Designing an antibody against a tetratricopeptide repeat protein

The target is a tetratricopeptide repeat protein from Gammaproteobacteria: ATAQTPGLLARALDPQAQPLNEEEMARLALGLRTRLQNDAGNVEGWLMLGRTRMVLGNAGTATGAYANAYRLDPKNRDAALGYA

The starting antibody Fv, with each chain numbered sequentially, is: VH: QVQLVQSGAEVKKPGASVKVSCKASGYTFPNATIHWVRQAPGQGLEWMGTIYLFFLITNYAQKFQGRVSMTRDTSTSTVYMELSSLRYEDTAVYYCARQTPAKVSGDNGDIYFYFEYWGQGTLVTVSS VL: QSVLTQPASVSGSPGQSITISCTGTSSDVGGKGLVSWYQQHPGKAPKLMIYENSKRPSGVSSRFSGSKSGNTASLTISGLQAEDEADYYCFSGSLFSPPVFGGGTKLTVL

Folding the sequences together gives this model.
């Protein structure tokens, strides 16, 4: 599962690629969360996870990811807006 | 086919702000990731920051934290970079560039990228 | 302003081969890091010449080649021509590390 995350992330960021479906978005979210276990200080990673969970409709868990980003960087506007 | 077209040259006084636009054409999707890179006269390329349209986030170089803002208008396929509290050393050509993700993974599953498409550049001159 | 080290200038005669070096660290150029190279003529935006260490985009002459060994990437231009006279920049950037350009190399064709 974690070996698939770089491919999904690259696809999500490629404007010429097929959009991720719901299952693929869920796998991306899981892969991002797993990566953050070993890189918990990565503000950008928490923001990416927060957005991915919002797209999946998982607002509660998205708020948790944004809160981690905000805690790490309280001046980050994207973290503050996402947490709110 | 893909083009990034930037707004025209600007002359500003120290302490002012400038807002440079970068409009995608040739069917670039609004989920693109756009970087801003500047080049002072006679100097090299300096990365300023990134706006991720898919993730709706920005990431700024520490040198510019607090002075730079990157935004988007999806209805016009345009991104903006605003730099405030301008100084003489901010005189530069400002480029937007579209990120292209590499097809192979980096170390620890990192995603490397390169810049296939560049805007034409916008000269911003800060003078009294 | 840059963290990747390039020579400030290199020169060659028409028809010769030249190589431009780009030295970084294990976190950008080394390991599985990916380097791209950009050519910039005066007054123009940079143009991608090499990506993913050694690949050429469509429309870029096979006279341009890229390689790397250890923490040093190299751009080689064979059959040097007058229009190759330009500034050249290496770059490495990833989603999880800050992007970095080389300081640039001015190529003069004598």
């Amino acid at each position: 599962a974690t070996a698939q995350t770089p491919g999904l992330l690259a696809r999500a960021l490629d404007p010429q690629a097929q959009p991720l479906n719901e299952e693929e978005m869920a796998r991306l979210a899981l892969g991002l969360r797993t990566r953050l276990q070993n890189d918990a200080g990565n503000v950008e990673g928490w923001l990416m996870l927060g957005r991915t969970r919002m797209v999946l409709g998982n607002a509660g868990t998205a708020t948790g990811a944004y809160a981690n980003a905000y805690r790490l960087d309280p001046k980050n506007r994207d973290a503050a807006l996402g947490y709110a | 086919q893909v083009q990034l077209v930037q707004s025209g040259a600007e002359v500003k006084k120290p302490g002012a702000s400038v807002k440079v636009s970068c409009k995608a054409s040739g069917y670039t999707f609004p989920n693109a990731t756009i970087h801003w890179v500047r080049q002072a006269p006679g100097q090299g390329l300096e990365w300023m920051g990134t706006i991720y349209l898919f993730f709706l986030i920005t990431n700024y170089a520490q040198k510019f934290q607090g002075r730079v803002s990157m935004t988007r208008d999806t209805s016009t396929s345009t991104v903006y970079m605003e730099l405030s509290s301008l100084r003489y050393e901010d005189t530069a050509v400002y480029y937007c560039a579209r990120q292209t993700p590499a097809k192979v993974s980096g170390d620890n599953g990192d995603i490397y990228f390169y810049f296939e498409y560049w805007g034409q550049g916008t000269l911003v001159t800060v003078s009294s | 302003q840059s963290v990747l080290t390039q020579p400030a200038s290199v020169s060659g005669s028409p028809g010769q081969s030249i190589t431009i070096s780009c030295t970084g660290t294990s976190s950008d150029v080394g390991g599985k890091g990916l380097v791209s190279w950009y050519q910039q003529h005066p007054g123009k935006a940079p143009k991608l010449m090499i990506y993913e260490n050694s690949k050429r985009p469509s429309g870029v002459s096979s006279r341009f080649s890229g390689s790397k060994s250890g923490n040093t990437a190299s751009l080689t231009i064979s059959g040097l021509q007058a229009e190759d006279e330009a500034d050249y920049y290496c770059f490495s950037g990833s989603l999880f590390s800050p992007p970095v350009f080389g300081g640039g190399t001015k190529l003069t064709v004598l």

Every structure and binding outcome here comes from computation, not measurement.

Step 1. Problem: Heavy Ser105 in CDR-H3 grazes target Pro6, and heavy Asn108 hydrogen-bonds through its backbone to target Arg35. With S105T and N108L, how would the binder fare against the starting design? Solution: Likely better, and this variant becomes the incumbent, the best design so far. Thr105 makes no lasting contact, while Leu108 lies against target Thr5, Pro6, Leu9 and Arg35. Covering this partly nonpolar patch may outweigh the lost bond, though neither edit is tested alone.

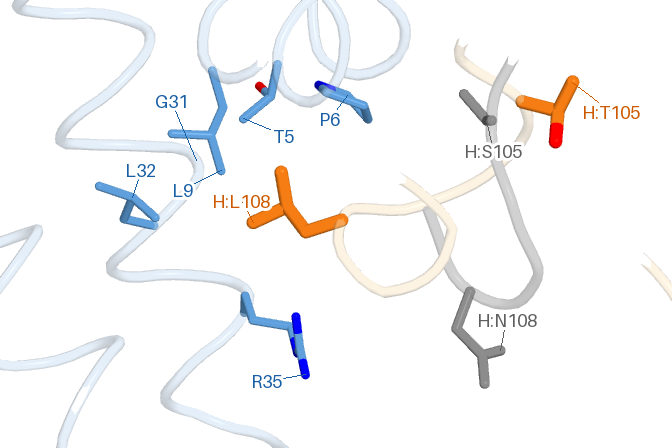
Heavy N108L and S105T near target Pro6, Leu9 and Arg35, with the old binder overlaid on the new pose (old side chains gray, new orange, target blue). Dashes in these pictures mark polar contacts in a single prediction; the text goes by what most predictions agree on, which may be fewer bonds.

Step 2. Problem: In CDR-H2, heavy Tyr52 hydrogen-bonds to target Glu44 and touches Met48, while heavy Ile57 meets target Leu47, Met48 and Asp78. Light Gly33 has no stable contact. Are heavy Y52D and I57T with light G33S deleterious? Solution: Yes, severely so by prediction. No reliable complex emerges. Plausibly, Asp52 trades an aromatic ring for a charge that repels Glu44, and threonine covers less nonpolar surface.

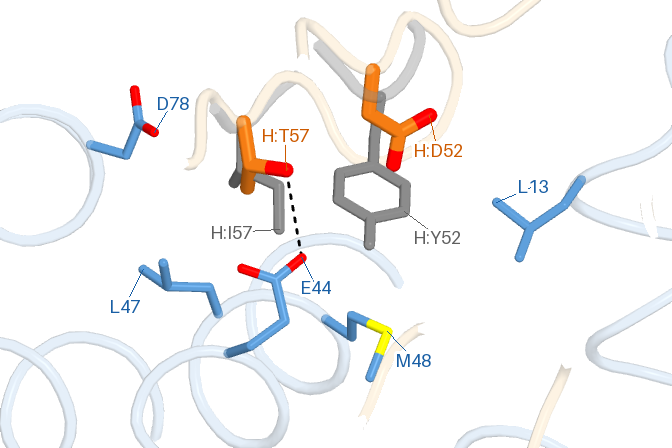
Heavy I57T and Y52D beside target Glu44, Leu47 and Met48.

Step 3. Problem: Heavy Asn31 in CDR-H1 touches target Pro15, heavy Leu56 rests on target Arg51, and light Leu95 in CDR-L3 meets target Leu9 and Leu13. Is combining heavy N31R and L56R with light L95I a downgrade? Solution: No, a predicted upgrade, and all three edits carry forward. Arg31 hydrogen-bonds to the backbone of target Arg11, Asp14, Pro15 and Ala17 and touches Pro15 and Pro19. Light Ile95 covers target Leu13 and Met48, while heavy Arg56 sits against the like-charged Arg51. Arginine's reach toward exposed backbone carbonyls is an appealing explanation, but the credit cannot be divided.

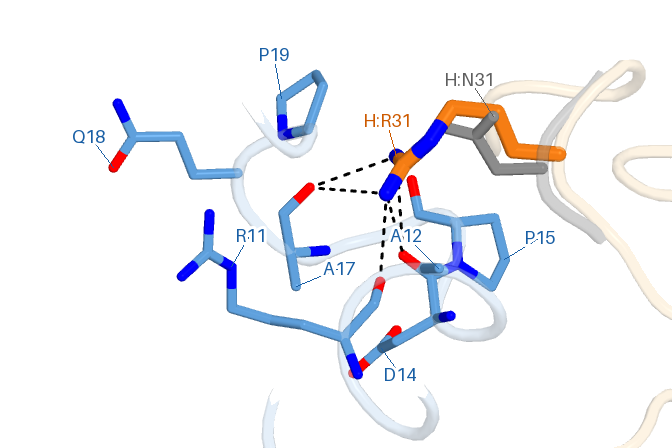
Heavy N31R beside target Arg11, Asp14, Pro15 and Ala17.

Step 4. Problem: Light Ile95 rests on target Leu13 and Met48. How would I95Y compare with the incumbent? Solution: Likely worse. Tyrosine touches target Leu9 and Leu13 but leaves Met48. Its flat, polar-tipped ring probably fits these nonpolar helix residues less well than a branched aliphatic side chain.

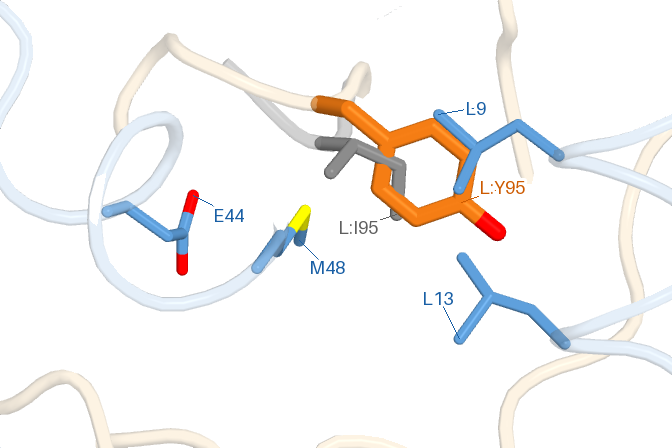
Light I95Y with target Leu9, Leu13 and Met48.

Step 5. Problem: Heavy Arg31 bonds to the target backbone around Pro15, heavy Tyr52 contacts target Leu13, Glu44 and Met48, and light Phe96 touches target Leu9, Arg35, Asn42, Gly45 and Met48. Do heavy R31W and Y52F with light F96D harm binding? Solution: Yes, the predicted harm is large, and the binder's placement becomes uncertain. Tryptophan cannot reproduce arginine's fan of hydrogen bonds, phenylalanine lacks the hydroxyl, and aspartate brings charge to a largely nonpolar site. Any of these could contribute.

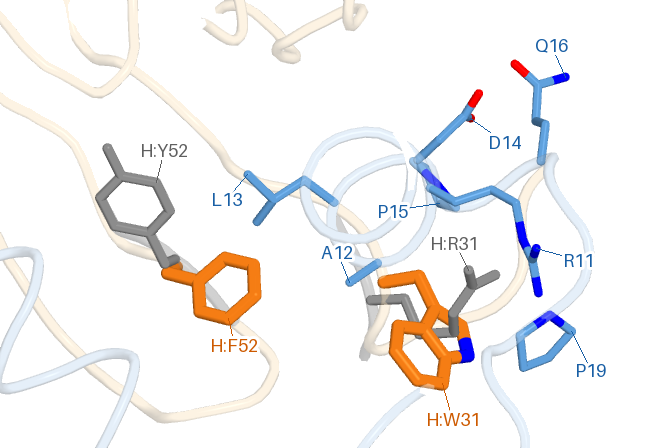
Heavy R31W and Y52F, overlaid on the earlier pose, near target Leu13, Asp14 and Pro15.

Step 6. Problem: Heavy Arg31 still engages the target's Pro15 loop, and heavy Tyr52 covers target Leu13, Glu44 and Met48. Should R31E with Y52S count as a downgrade? Solution: Yes, a steep predicted one, with no dependable binding geometry. Glutamate cannot donate hydrogen bonds to carbonyls and may repel target Asp14, while serine is probably too small to replace the ring.

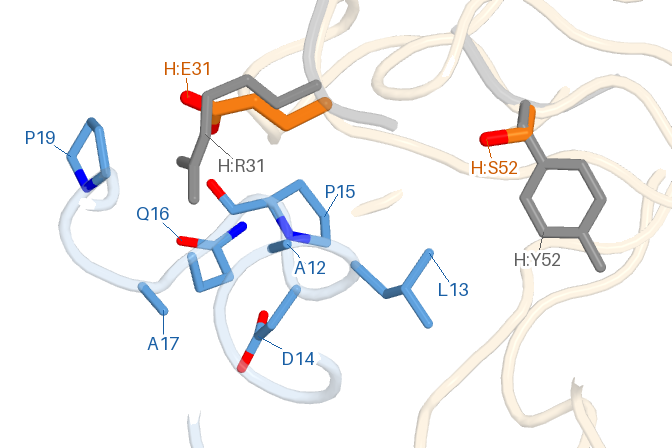
Heavy R31E and Y52S with target Leu13, Asp14, Pro15 and Ala17.

Step 7. Problem: Heavy Ile111 in CDR-H3 lies against target Pro6, Leu9 and Ala10. How would the binder fare with I111V? Solution: Likely on par, so the incumbent stays. Valine reaches the same residues, suggesting the extra carbon is dispensable. Elsewhere, heavy Tyr52 loses its bond to target Glu44 and heavy Asn59 moves against that residue, with no evident net cost.

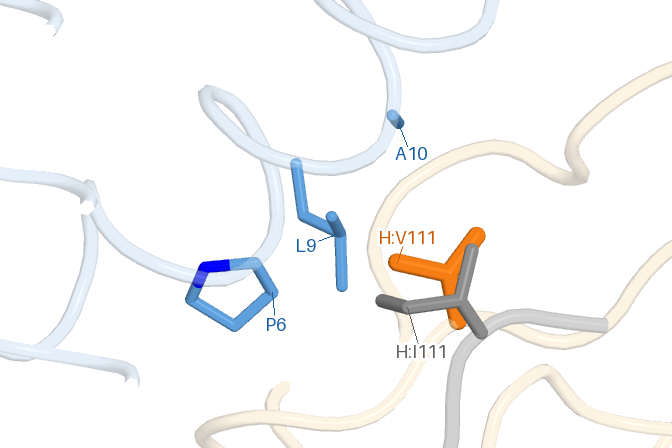
Heavy I111V against target Pro6, Leu9 and Ala10.

Step 8. Problem: Heavy Phe55 sits among target Leu9, Leu13, Met48 and Arg51, and heavy Arg56 also touches Arg51. Are F55L and R56L deleterious together? Solution: Yes, strongly, in the prediction. Leu55 keeps the other contacts but misses Leu9, and heavy Ile57 loses target Met48. Leu56 still touches Arg51, without the charge repulsion. Because earlier incumbents carried Leu56, the lost ring at 55 is the likelier cause.

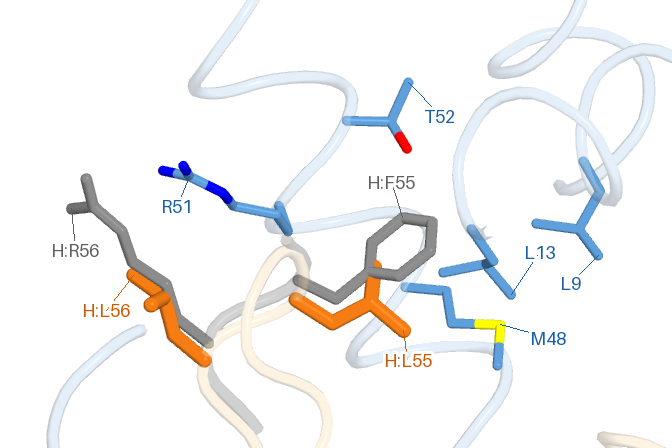
Heavy F55L and R56L with target Leu9, Leu13, Met48 and Arg51.

Step 9. Problem: Heavy Arg31 bonds to the target's loop backbone, and heavy Ile111 touches target Pro6, Leu9 and Ala10. Is R31I with I111Y a step down? Solution: Yes, a large predicted drop, and no trustworthy pose is found. Isoleucine's side chain cannot hydrogen-bond, and tyrosine may crowd a site that accepts the smaller isoleucine and valine.

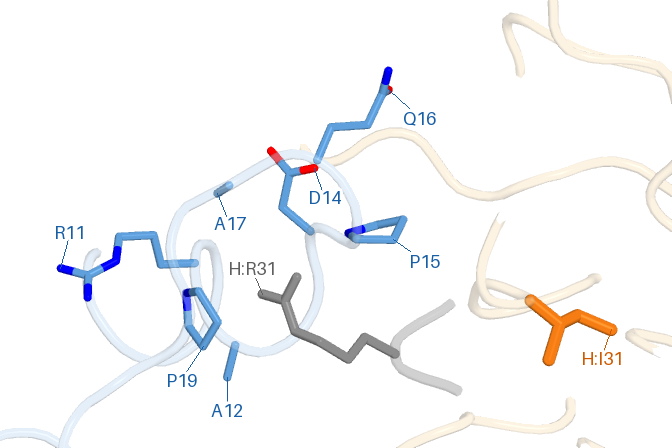
Heavy R31I, overlaid on the earlier pose, near target Arg11, Asp14 and Pro15.

Step 10. Problem: Heavy Phe54 meets target Ala12 and Met25, heavy Gly109 brushes target Pro6 and Arg35, and light Phe96 spans target Leu9, Arg35, Asn42, Gly45 and Met48. How would heavy F54L and G109Q with light F96L fare? Solution: Likely far worse, with the docking left unresolved. The leucines offer less surface than the rings, and replacing glycine may strain CDR-H3, but these effects cannot be separated.

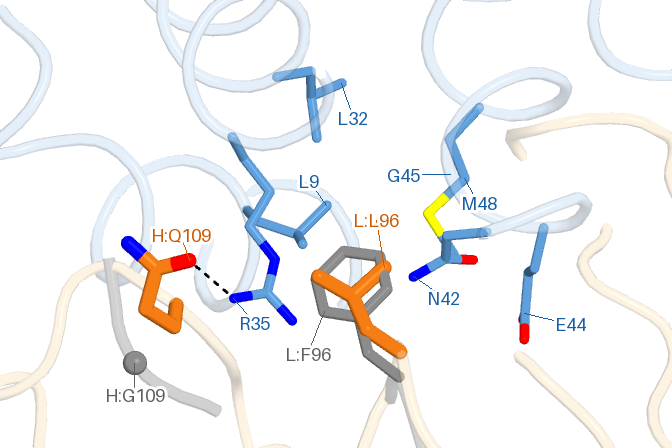
Light F96L and heavy G109Q near target Leu9, Arg35 and Met48.

Step 11. Problem: Heavy Ala32 just reaches target Pro15, and light Ile95 contacts target Leu13 and Met48. Are heavy A32P and light I95F damaging? Solution: Yes, the predicted damage is severe, and no convincing complex forms. Proline may distort the loop carrying heavy Arg31, and phenylalanine may fit light position 95 poorly, as tyrosine seems to.

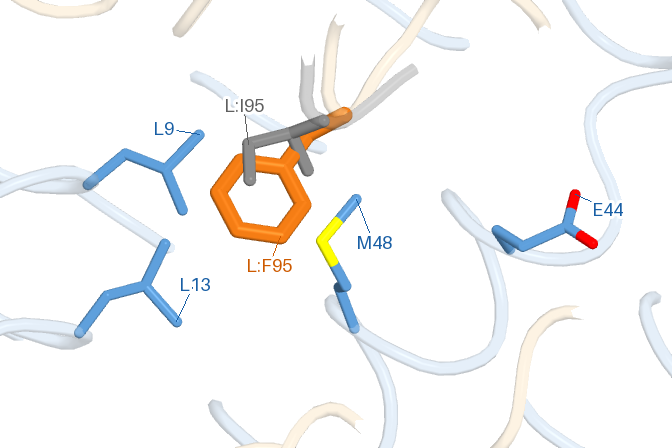
Light I95F beside target Leu9, Leu13 and Met48.

Step 12. Problem: Heavy Phe54 touches target Ala12 and Met25, and heavy Phe55 touches target Leu9, Leu13, Met48 and Arg51. Heavy Arg98 rests on target Pro15 and bonds to Gln16. Are F54Q, F55R and R98M together a downgrade? Solution: Yes, a major one by prediction, leaving the pose in doubt. Polar side chains presumably suit the nonpolar surface badly, Arg55 would add positive charge near target Arg51, and methionine cannot replace the bond to Gln16.

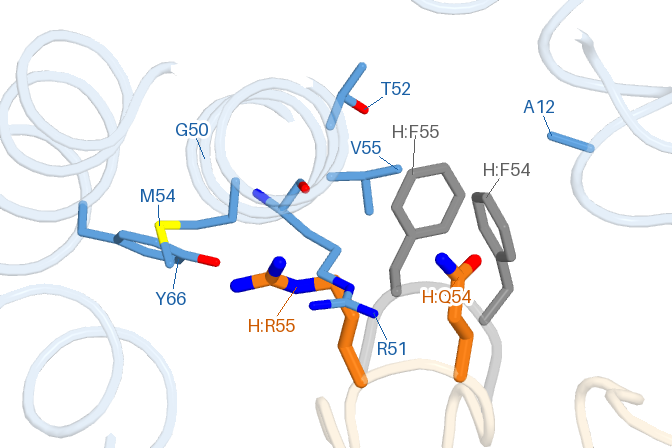
Heavy F55R and F54Q, overlaid on the earlier pose, near target Ala12, Arg51 and Thr52.

Step 13. Problem: Heavy Thr33 skims target Leu13, heavy Tyr52 contacts target Leu13, Glu44 and Met48, and heavy Phe54 meets target Ala12 and Met25. Where would T33Y, Y52K and F54Y leave the binder? Solution: Likely far below the incumbent, without a credible binding mode. Lysine could pair with Glu44 but may cover Leu13 and Met48 poorly, and the new tyrosines may crowd the interface.

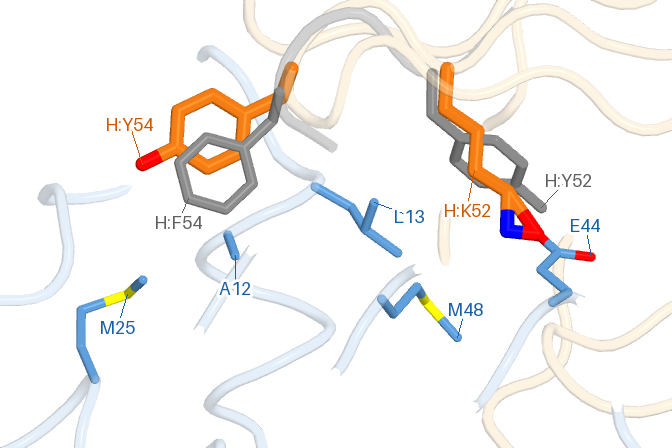
Heavy Y52K and F54Y with target Leu13, Met25, Glu44 and Met48.

Step 14. Problem: Heavy Ile57 lies against target Leu47, Met48 and Asp78. Is I57H deleterious? Solution: No, it is predicted to be advantageous and joins the incumbent. Histidine keeps those contacts and hydrogen-bonds to target Glu44, taking over from heavy Tyr52. Heavy Phe55 gains target Ala12 and heavy Asn59 gains Glu44, though heavy Arg31 loses its bond to target Arg11. A ring that both packs and donates a hydrogen bond seems well suited to nonpolar surface flanked by acids.

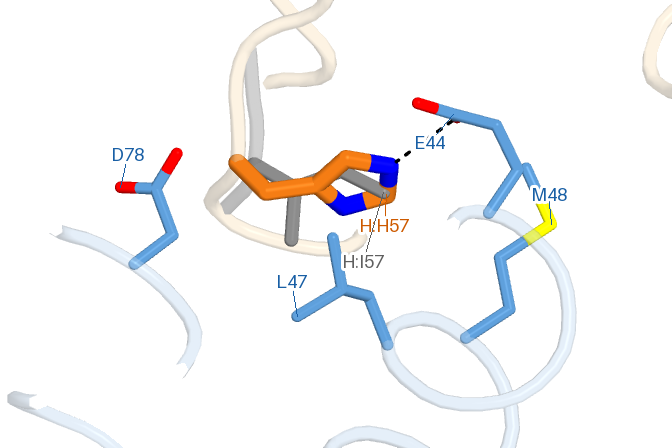
Heavy I57H among target Glu44, Leu47, Met48 and Asp78.

Step 15. Problem: Heavy Thr28 has only a glancing contact with target Pro15, and light Asp28 has no stable one. Should heavy T28N with light D28N be considered a downgrade? Solution: No, the prediction is a lateral move, and neither edit is kept. Heavy Asn28 settles against Pro15, light Asn28 stays clear, and heavy Arg31 regains its bond to target Arg11. These peripheral changes apparently matter little.

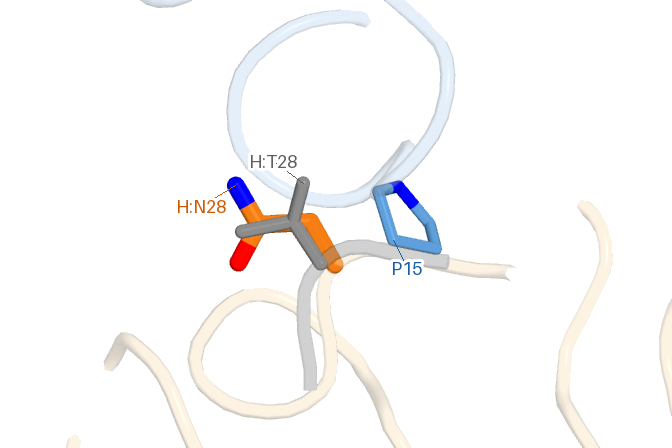
Heavy T28N next to target Pro15.

Step 16. Problem: Heavy Ala32 now rests on target Pro15. How would A32S compare with the incumbent? Solution: Likely about level, so alanine stays. Serine keeps the contact, probably because it is similarly small, although light Phe96 slips off target Met48.

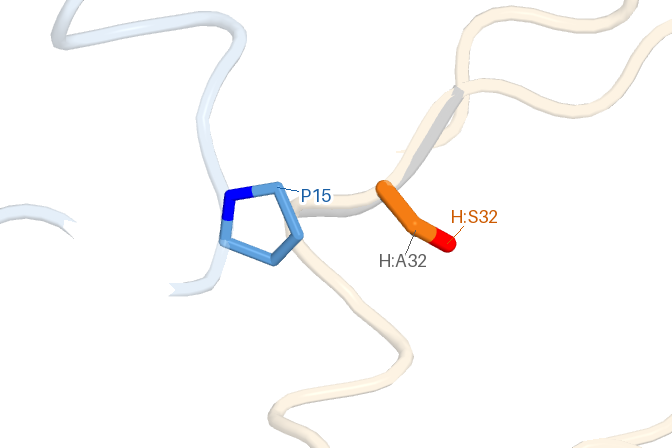
Heavy A32S next to target Pro15.

Step 17. Problem: Heavy Phe54 touches target Met25 and bonds through its backbone to Arg51. Light Phe96 contacts target Leu9, Arg35, Glu44, Gly45 and Met48, with a backbone bond to Asn42. Are heavy F54Y and light F96W deleterious? Solution: Yes, they are predicted to weaken binding. Tyr54 keeps the backbone bond but trades Met25 for Ala12. Trp96 gains target Leu32 but loses Glu44 and the bond to Asn42. One or both larger rings may sit less snugly.

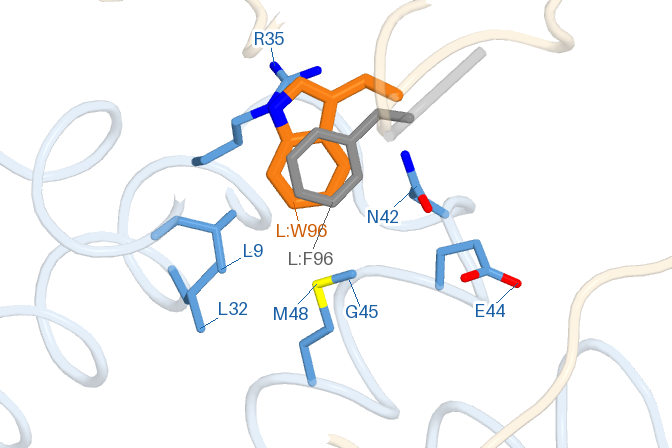
Light F96W among target Leu9, Leu32, Arg35, Asn42 and Met48.

The best design is the incumbent from step 14, carrying heavy N31R, L56R, I57H, S105T and N108L with light L95I. It has a confidently modelled interface and is predicted to bind far better than the start: VH: QVQLVQSGAEVKKPGASVKVSCKASGYTFPRATIHWVRQAPGQGLEWMGTIYLFFRHTNYAQKFQGRVSMTRDTSTSTVYMELSSLRYEDTAVYYCARQTPAKVTGDLGDIYFYFEYWGQGTLVTVSS VL: QSVLTQPASVSGSPGQSITISCTGTSSDVGGKGLVSWYQQHPGKAPKLMIYENSKRPSGVSSRFSGSKSGNTASLTISGLQAEDEADYYCFSGSIFSPPVFGGGTKLTVL

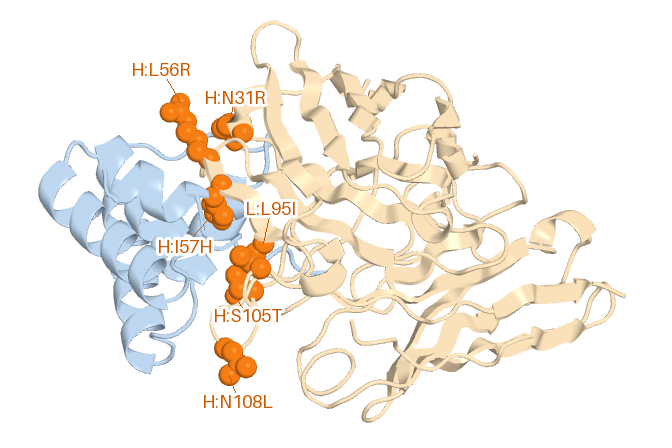
The final complex, with the target pale blue, the binder pale orange and side chains changed from the start as orange spheres.

What does this target want from a binder? The predictions favor nonpolar cover for its helical Leu9, Leu13 and Met48, shared among heavy Tyr52, heavy Phe55, light Phe96 and an aliphatic residue at light 95. Heavy Phe54 extends that cover to target Met25, while heavy Pro101 and isoleucine or valine at heavy 111 meet target Ala10.

Around this core they favor hydrogen-bond donors: heavy Arg31 for the target backbone near Pro15, heavy Arg98 for target Gln16, heavy His57 for target Glu44 and heavy Thr58 for target Asp78. Of these, only His57 is supported by a single edit. Alanine or serine suits heavy 32. Heavy Thr105, Leu108 and Arg56 are less certain assets, since the first two make no steady contact in the final model and the last sits near a like charge.

The predictions argue against tyrosine at light 95 and, on evidence from combined edits, against shrinking, enlarging or charging the core aromatics, replacing heavy Arg31 with a nonpolar or acidic residue, and placing proline at heavy 32 or a bulky ring at heavy 111.